Designing a minibinder against TsaE

The target is the tRNA threonylcarbamoyladenosine biosynthesis protein TsaE from Gammaproteobacteria, possibly a single domain of it: MTASVRLAGESATQALGASLAANPAVAASSGMVVHLLGELGMGKTTLVRSYLQGLGWRGRVKSPTYTLIEPYEWAHYRVYHFDLYRLGSPEELEFMGIRDYLNADSLCFVEWPERGQGVLPAADLRLSLTPAHADESARDLRAEAFADGALPWVQALREWEDTPA

The starting design is an 84-residue helical minibinder: MRRRRRRRLRRSDVFHFYSVLFYMFREFGMSEAEKRENVELGKELLEEDPGLAERVREAQDNPEAFEALIEFLREALERRRRQQ

Backbone model:
Amino acid sequence: MTASVRLAGESATQALGASLAANPAVAASSGMVVHLLGELGMGKTTLVRSYLQGLGWRGRVKSPTYTLIEPYEWAHYRVYHFDLYRLGSPEELEFMGIRDYLNADSLCFVEWPERGQGVLPAADLRLSLTPAHADESARDLRAEAFADGALPWVQALREWEDTPA
Amino acid sequence: MRRRRRRRLRRSDVFHFYSVLFYMFREFGMSEAEKRENVELGKELLEEDPGLAERVREAQDNPEAFEALIEFLREALERRRRQQ
């Protein structure tokens, strides 16, 4: 099951993240691994930030730099944002204890998942951000569900309408 | 308070510590044999020094503290290797 949407700019990416968090079936996500694909500056972290803020997180949200993971734990939420750009080899994830984050209560966002190939779990949901051909400020978001838990995300994206800020 | 050993580490403390340790291995170009030895010695250091997890947390967004932590770990692990 797949969906594709056009995001006119950063405000659209922010609006999508907020809309996903406002969707009860999407906001209830747990036990799910989301792979975020796209080059630097495509809006991956913006999407994660807007989603977390939509769920009620009030702290700072930034992609992890040195420690490869940023935990967001509040109320009943357990969300983990991995950025594997600086990962040396997939085996490092085993030593770091990544498996402790892969449980029924966790939602994991993984940027640069190819760096963890072989150890990192397969995606339940894949989100790919690429530049729009005709508009350098726009992005195409492609969503692919590989597990039933990801279907609400794809369905929400199919119903989403781009709303410029 | 200081007299009581704190054996419980948060899950993220362990992950962050090993992330820093592997960053150090890459920065200094360590061989696979050196990495395996230092992983075991690093585990011992984390278990023996209850303040280390806090130092890792303080270093996450502080470049000066991060550099100091890297140098501390490098020296501490070197010292432990020599004592074998």

The target site includes a helical patch (E91, E92, F95, M96, Y101), strand residues (I69, E70, P71, E73, Y80) and loop residues (R60, K62, Y66, T67, R86). The binder's first helix initially supplies most of the contact. All structures and binding effects here are computed and would need experiments to confirm them. Each variant is made from, and compared with, the best design so far.

Problem: What do S19L and R26K do to affinity for the target?

Solution: They lower predicted affinity sharply. The binder's S19 hydrogen-bonds to the backbone of target T67, while its R26 bonds to the backbone of target R86 and forms a salt bridge with E92. Leucine has no hydroxyl, and lysine offers fewer hydrogen bonds than arginine. Either loss could matter, but the variant cannot be placed reliably and is dropped.

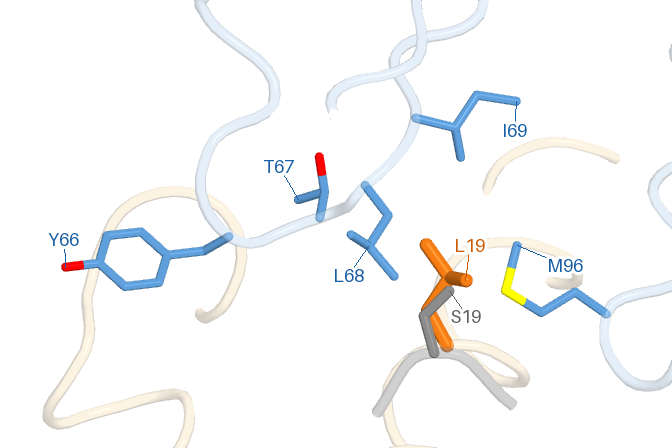
S19L near target Y66, T67, L68, I69 and M96, with the old side chain gray, the new one orange and target residues blue. These views use one predicted model apiece and draw its polar contacts as dashes; the text counts only contacts that most of the models share.

Problem: Is the E32L, Q60M variant better, worse or the same?

Solution: It is predicted to be far better, and both replacements stay. Binder E32 had no steady partner, whereas L32 rests against target E91, plausibly helped by the removal of a like charge. Binder M60 keeps glutamine's contact with target T67 and adds the ring of Y66, a suitable partner for methionine. The binder also shifts, bringing its R11 to target Y80 and its S12 to P71, so the credit cannot be divided.

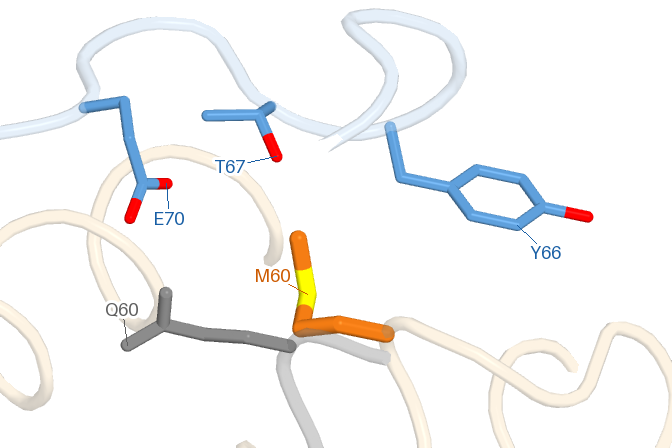
Q60M beside target Y66, T67 and E70.

Problem: Is it true that Y18H, V39L and M60W leave binding unaffected?

Solution: No, predicted binding drops steeply. Binder Y18 lies against target M96, V39 against F95, and M60 against Y66 and T67. Histidine offers a smaller, more polar ring, while leucine and tryptophan may crowd their neighbors. No dependable complex emerges to test these ideas, and the variant is set aside.

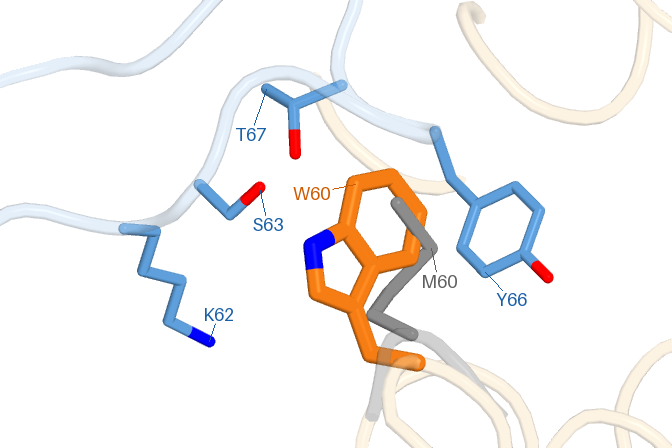
M60W near target K62, S63, Y66 and T67, with the variant laid onto the earlier design's pose.

Problem: Suppose we introduce F25R and D61Y. What happens to binding?

Solution: It decreases greatly in the model, so neither is kept. Binder F25 only grazes target E92, but binder D61 forms a salt bridge with target R60 that tyrosine cannot make. Arginine at 25 might seem a match for E92, yet the variant finds no convincing placement. Losing either the acid or the ring could be responsible.

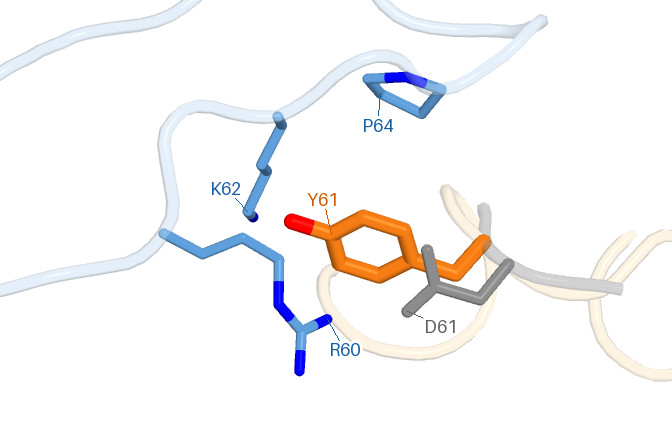
D61Y beside target R60, K62 and P64.

Problem: What follows from R2S, E27K and N38S?

Solution: Decline, as predicted, and the variant is discarded. None of these positions holds steady contact with the target before or after. Elsewhere, binder R11 leaves target Y80, H16 leaves E70, and M60 gains P64. The effect seems indirect, and the contacts do not reveal its cause.

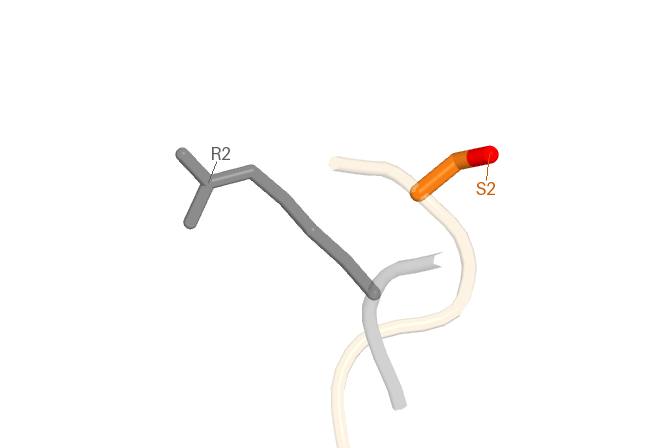
R2S, with the old binder laid onto the new pose and no target residue close enough to draw.

Problem: How do R11Y and F25T change affinity?

Solution: They are expected to lower it greatly and are not retained. Binder R11 forms a salt bridge with target E73 and a hydrogen bond with Y80, despite sitting near the positive R78. Tyrosine gives up that charge, while threonine removes the binder's ring near target E92. Both are plausible costs, though the variant's position on the target is unresolved.

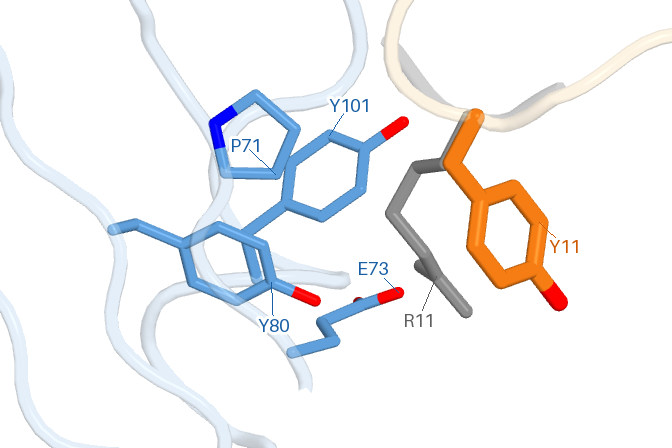
R11Y near target P71, E73, Y80 and Y101, with the variant laid onto the earlier design's pose.

Problem: What does F15L do to affinity?

Solution: It raises predicted affinity and is carried forward. Binder F15 sits among target I69, P71, Y80, M96 and Y101. Leucine keeps all of these except M96, and binder Y23 gains contact with target Y66. A smaller hydrophobic side chain may fit this largely nonpolar pocket more comfortably.

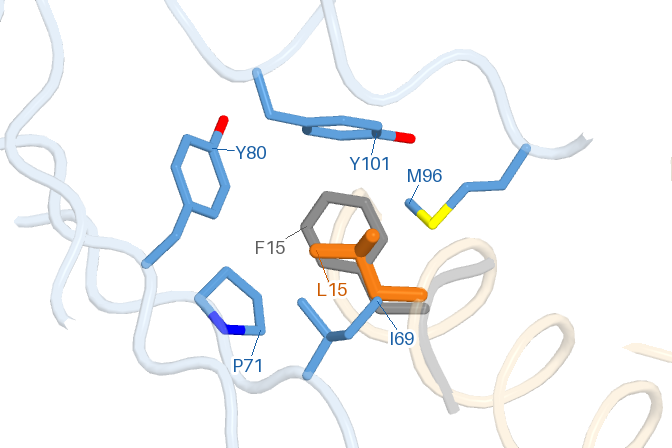
F15L among target I69, P71, Y80, M96 and Y101.

Problem: Is the F66M variant better, worse or the same?

Solution: It is predicted to be far worse, so phenylalanine stays. Both side chains at binder position 66 touch the target's Y66, but binder L32 now loses target E91 and K35 loses its hydrogen bond to S89. The rigid ring may support the binder's shape in a way flexible methionine cannot. The local contact alone does not explain the result.

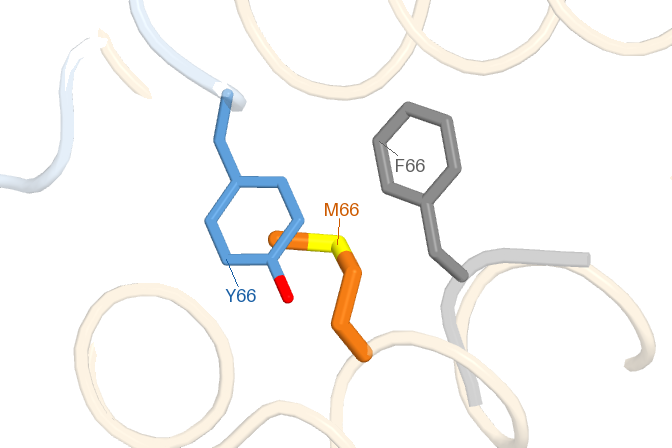
F66M beside the target's Y66.

Problem: Is it true that Y23V, F25W and R74K leave binding unaffected?

Solution: No, predicted binding rises, and all three are adopted. On the binder's first helix, V23 keeps target Y66 and adds T67, while the broader ring of W25 keeps E92 and adds M96. Position 74 has no steady contact either way. As the binder shifts, its Y18 gains a hydrogen bond to the backbone of target M96, and its R11 trades E73 for a salt bridge with D105. Better nonpolar fit is a reasonable inference, though no replacement is isolated.

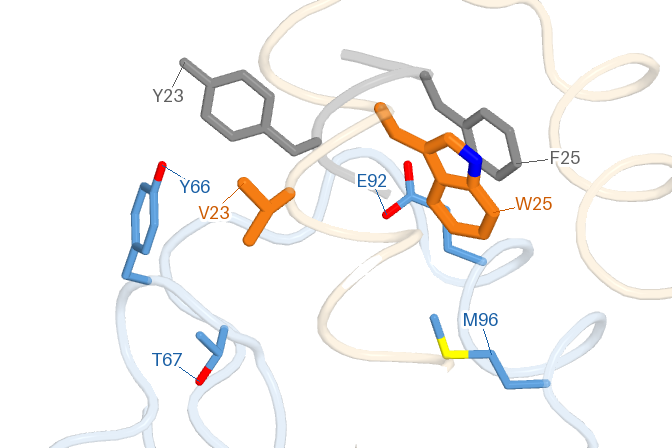
Y23V and F25W with target Y66, T67, E92 and M96.

Problem: Suppose we introduce R11I, S12R and V23E. What happens to binding?

Solution: Computed binding decreases, and the variant is left behind. Binder R12 forms a new salt bridge with target E70, and E23 forms one with R86. However, I11 cannot pair with target D105, and binder Y18 and S19 lose their hydrogen bonds to the backbone of target M96 and T67, with S19 gaining L68. The new charge pairs apparently fail to repay the losses.

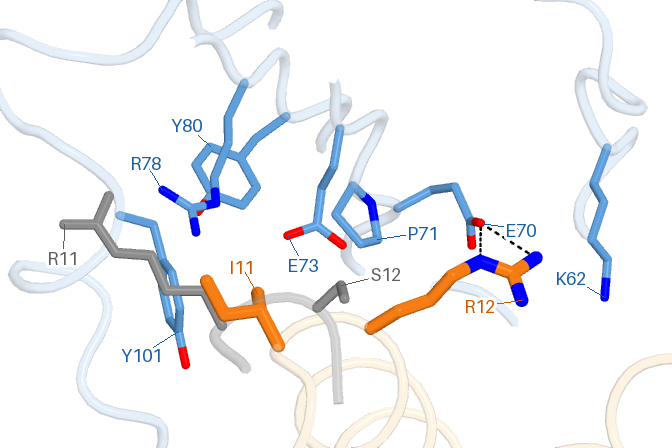
R11I and S12R near target K62, E70, P71, E73, R78, Y80 and Y101.

Problem: What follows from R11A, L15R and M60L?

Solution: Decline, and a large one in the prediction, so none is kept. Binder A11 loses hold of the target, including the D105 salt bridge, and L60 loses the backbone hydrogen bond to target K62. Binder R15 bonds to target E73 and Y80 but gives up I69. Placing a charge in that nonpolar pocket may add to the cost.

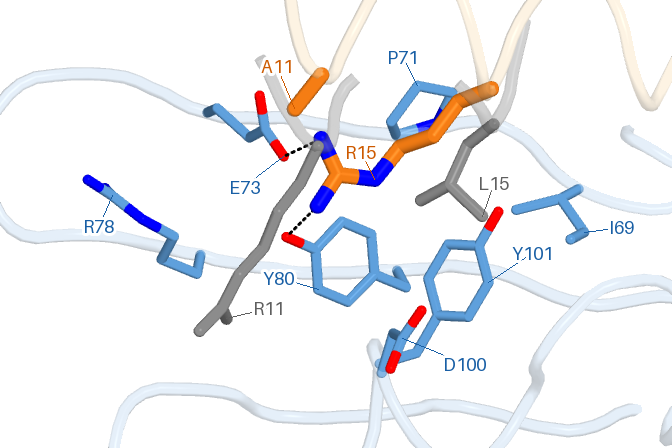
L15R and R11A near target I69, P71, E73, R78, Y80, D100 and Y101.

Problem: How do S12A, V23Y and K74R change affinity?

Solution: They are expected to lower it, and the variant is dropped. Binder A12 keeps target P71 and adds E73, while position 74 still has no steady partner. The restored binder Y23 loses the contacts valine made with target Y66 and T67. This suggests that valine suits the current arrangement better, without proving it.

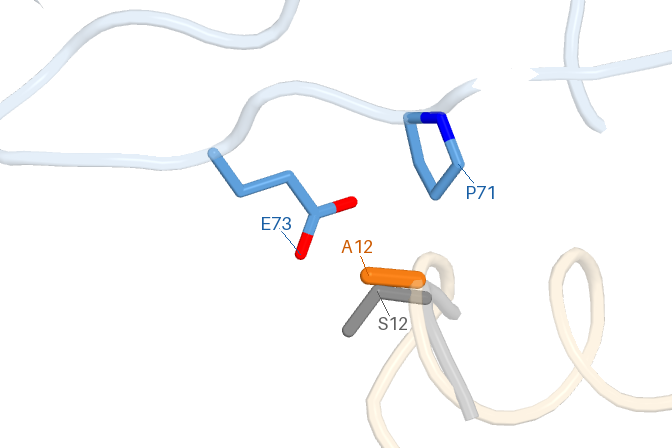
S12A beside target P71 and E73.

Problem: What do F22D, E27D and L32Y do to affinity?

Solution: They lower predicted affinity sharply and are discarded. Binder F22 nestles among target T67, L68, R86 and L87, L32 leans on F95, and E27 just brushes Y66. Replacing a well-surrounded ring with a small charged group looks costly, and tyrosine may crowd target F95. Without a trustworthy modelled complex, these remain guesses.

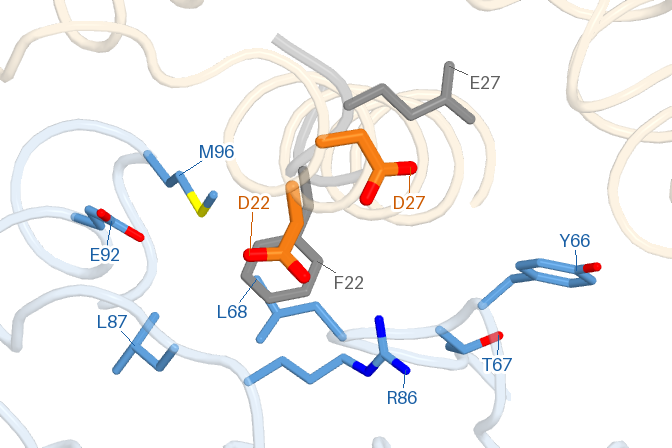
F22D and E27D near target Y66, T67, L68, R86, L87, E92 and M96.

Problem: Is the H16Y, Y18L variant better, worse or the same?

Solution: It is far worse by prediction and is not kept. Binder Y16 extends beyond target P71 to T67 and E70. Binder L18 still touches target M96 but lacks the hydroxyl to bond with its backbone. The binder moves, taking its L15 off target P71 and its R11 from D105 to D100. The lost bond or the extra bulk may unseat the helix.

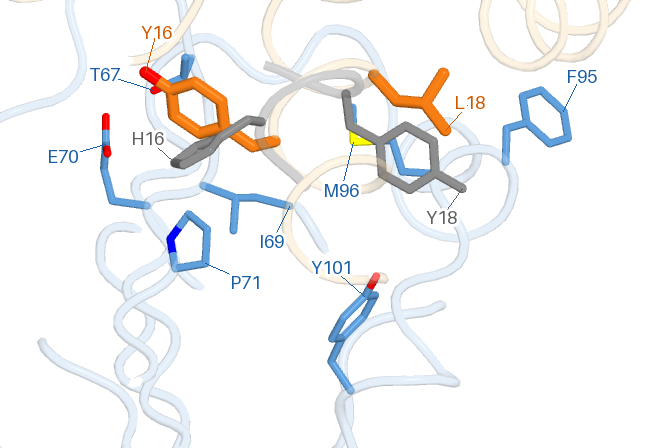
H16Y and Y18L near target T67, I69, E70, P71, F95, M96 and Y101.

Problem: Is it true that W25I leaves binding unaffected?

Solution: No, modelled binding drops steeply, so tryptophan stays. Binder W25 lies across target E92 and M96, whereas isoleucine holds neither, and binder K35 stops resting on E92. New contacts elsewhere do not compensate. Hydrophobicity alone seems insufficient here, and the need for a broad ring would also fit the earlier arginine and threonine variants.

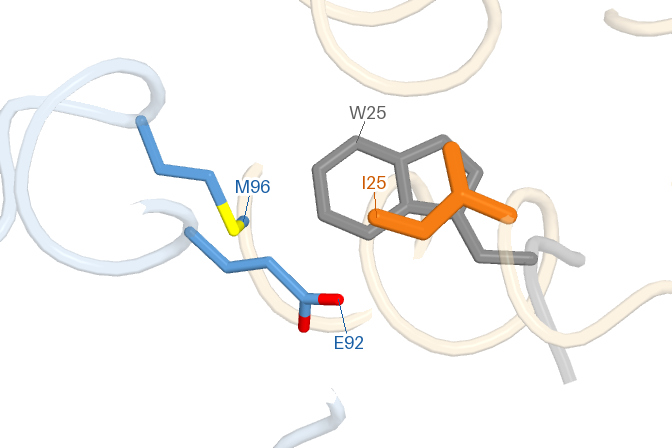
W25I beside target E92 and M96.

Problem: Suppose we introduce K35L. What happens to binding?

Solution: Predicted binding decreases greatly, so lysine stays. Binder K35 lays its carbon chain against target E92 and F95 and forms a salt bridge with E92. Leucine offers nonpolar surface but no charge, and the variant has no reliable docked position. The charge and reach of lysine probably both matter.

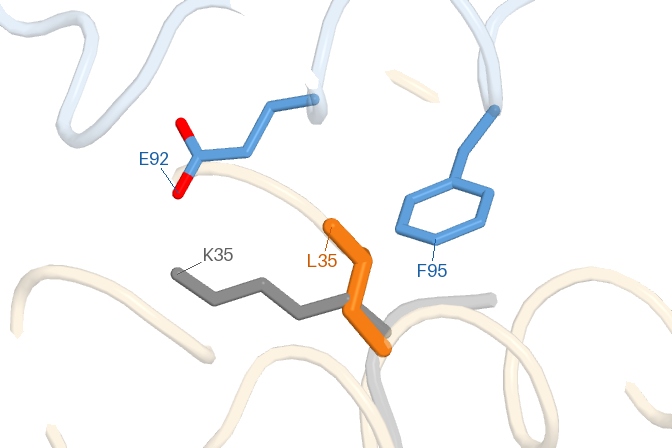
K35L beside target E92 and F95.

The best design overall carries F15L, Y23V, F25W, E32L, Q60M and R74K. It is predicted to bind far better than the start, with a confidently modelled interface: MRRRRRRRLRRSDVLHFYSVLFVMWREFGMSLAEKRENVELGKELLEEDPGLAERVREAMDNPEAFEALIEFLKEALERRRRQQ

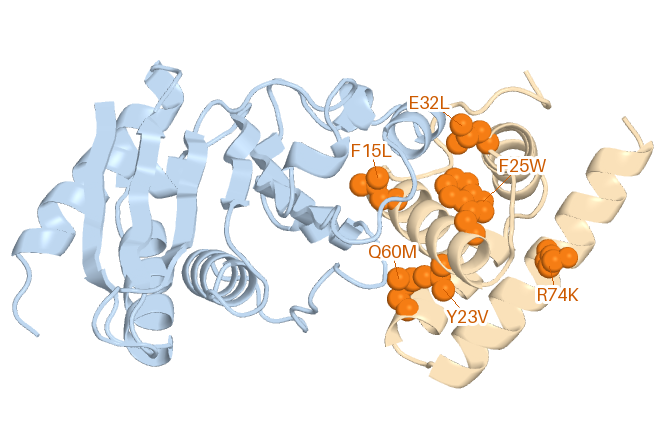
The final complex, with the target pale blue, the binder pale orange and side chains that differ from the start as orange spheres.

The predictions favor a binder whose first helix fits closely along the site. The clearest preferences come from single replacements: leucine over phenylalanine at binder 15, among target I69, P71, Y80 and Y101; tryptophan over isoleucine at 25, across target E92 and M96; lysine over leucine at 35, paired with target E92; and phenylalanine over methionine at 66, perhaps for structural support.

Combined replacements give more tentative support to the binder's F22, V23 and M60 along the target's loops, and to L32 and V39 against target F95. They also favor hydroxyls at binder 18 and 19 for the target's backbone, arginine at 11 for target D105, and aspartate at 61 for target R60 and K62. The predictions advise against putting charge at binder 15 or 22, removing the ring at 25, or giving up established hydrogen bonds and salt bridges merely to add contacts elsewhere.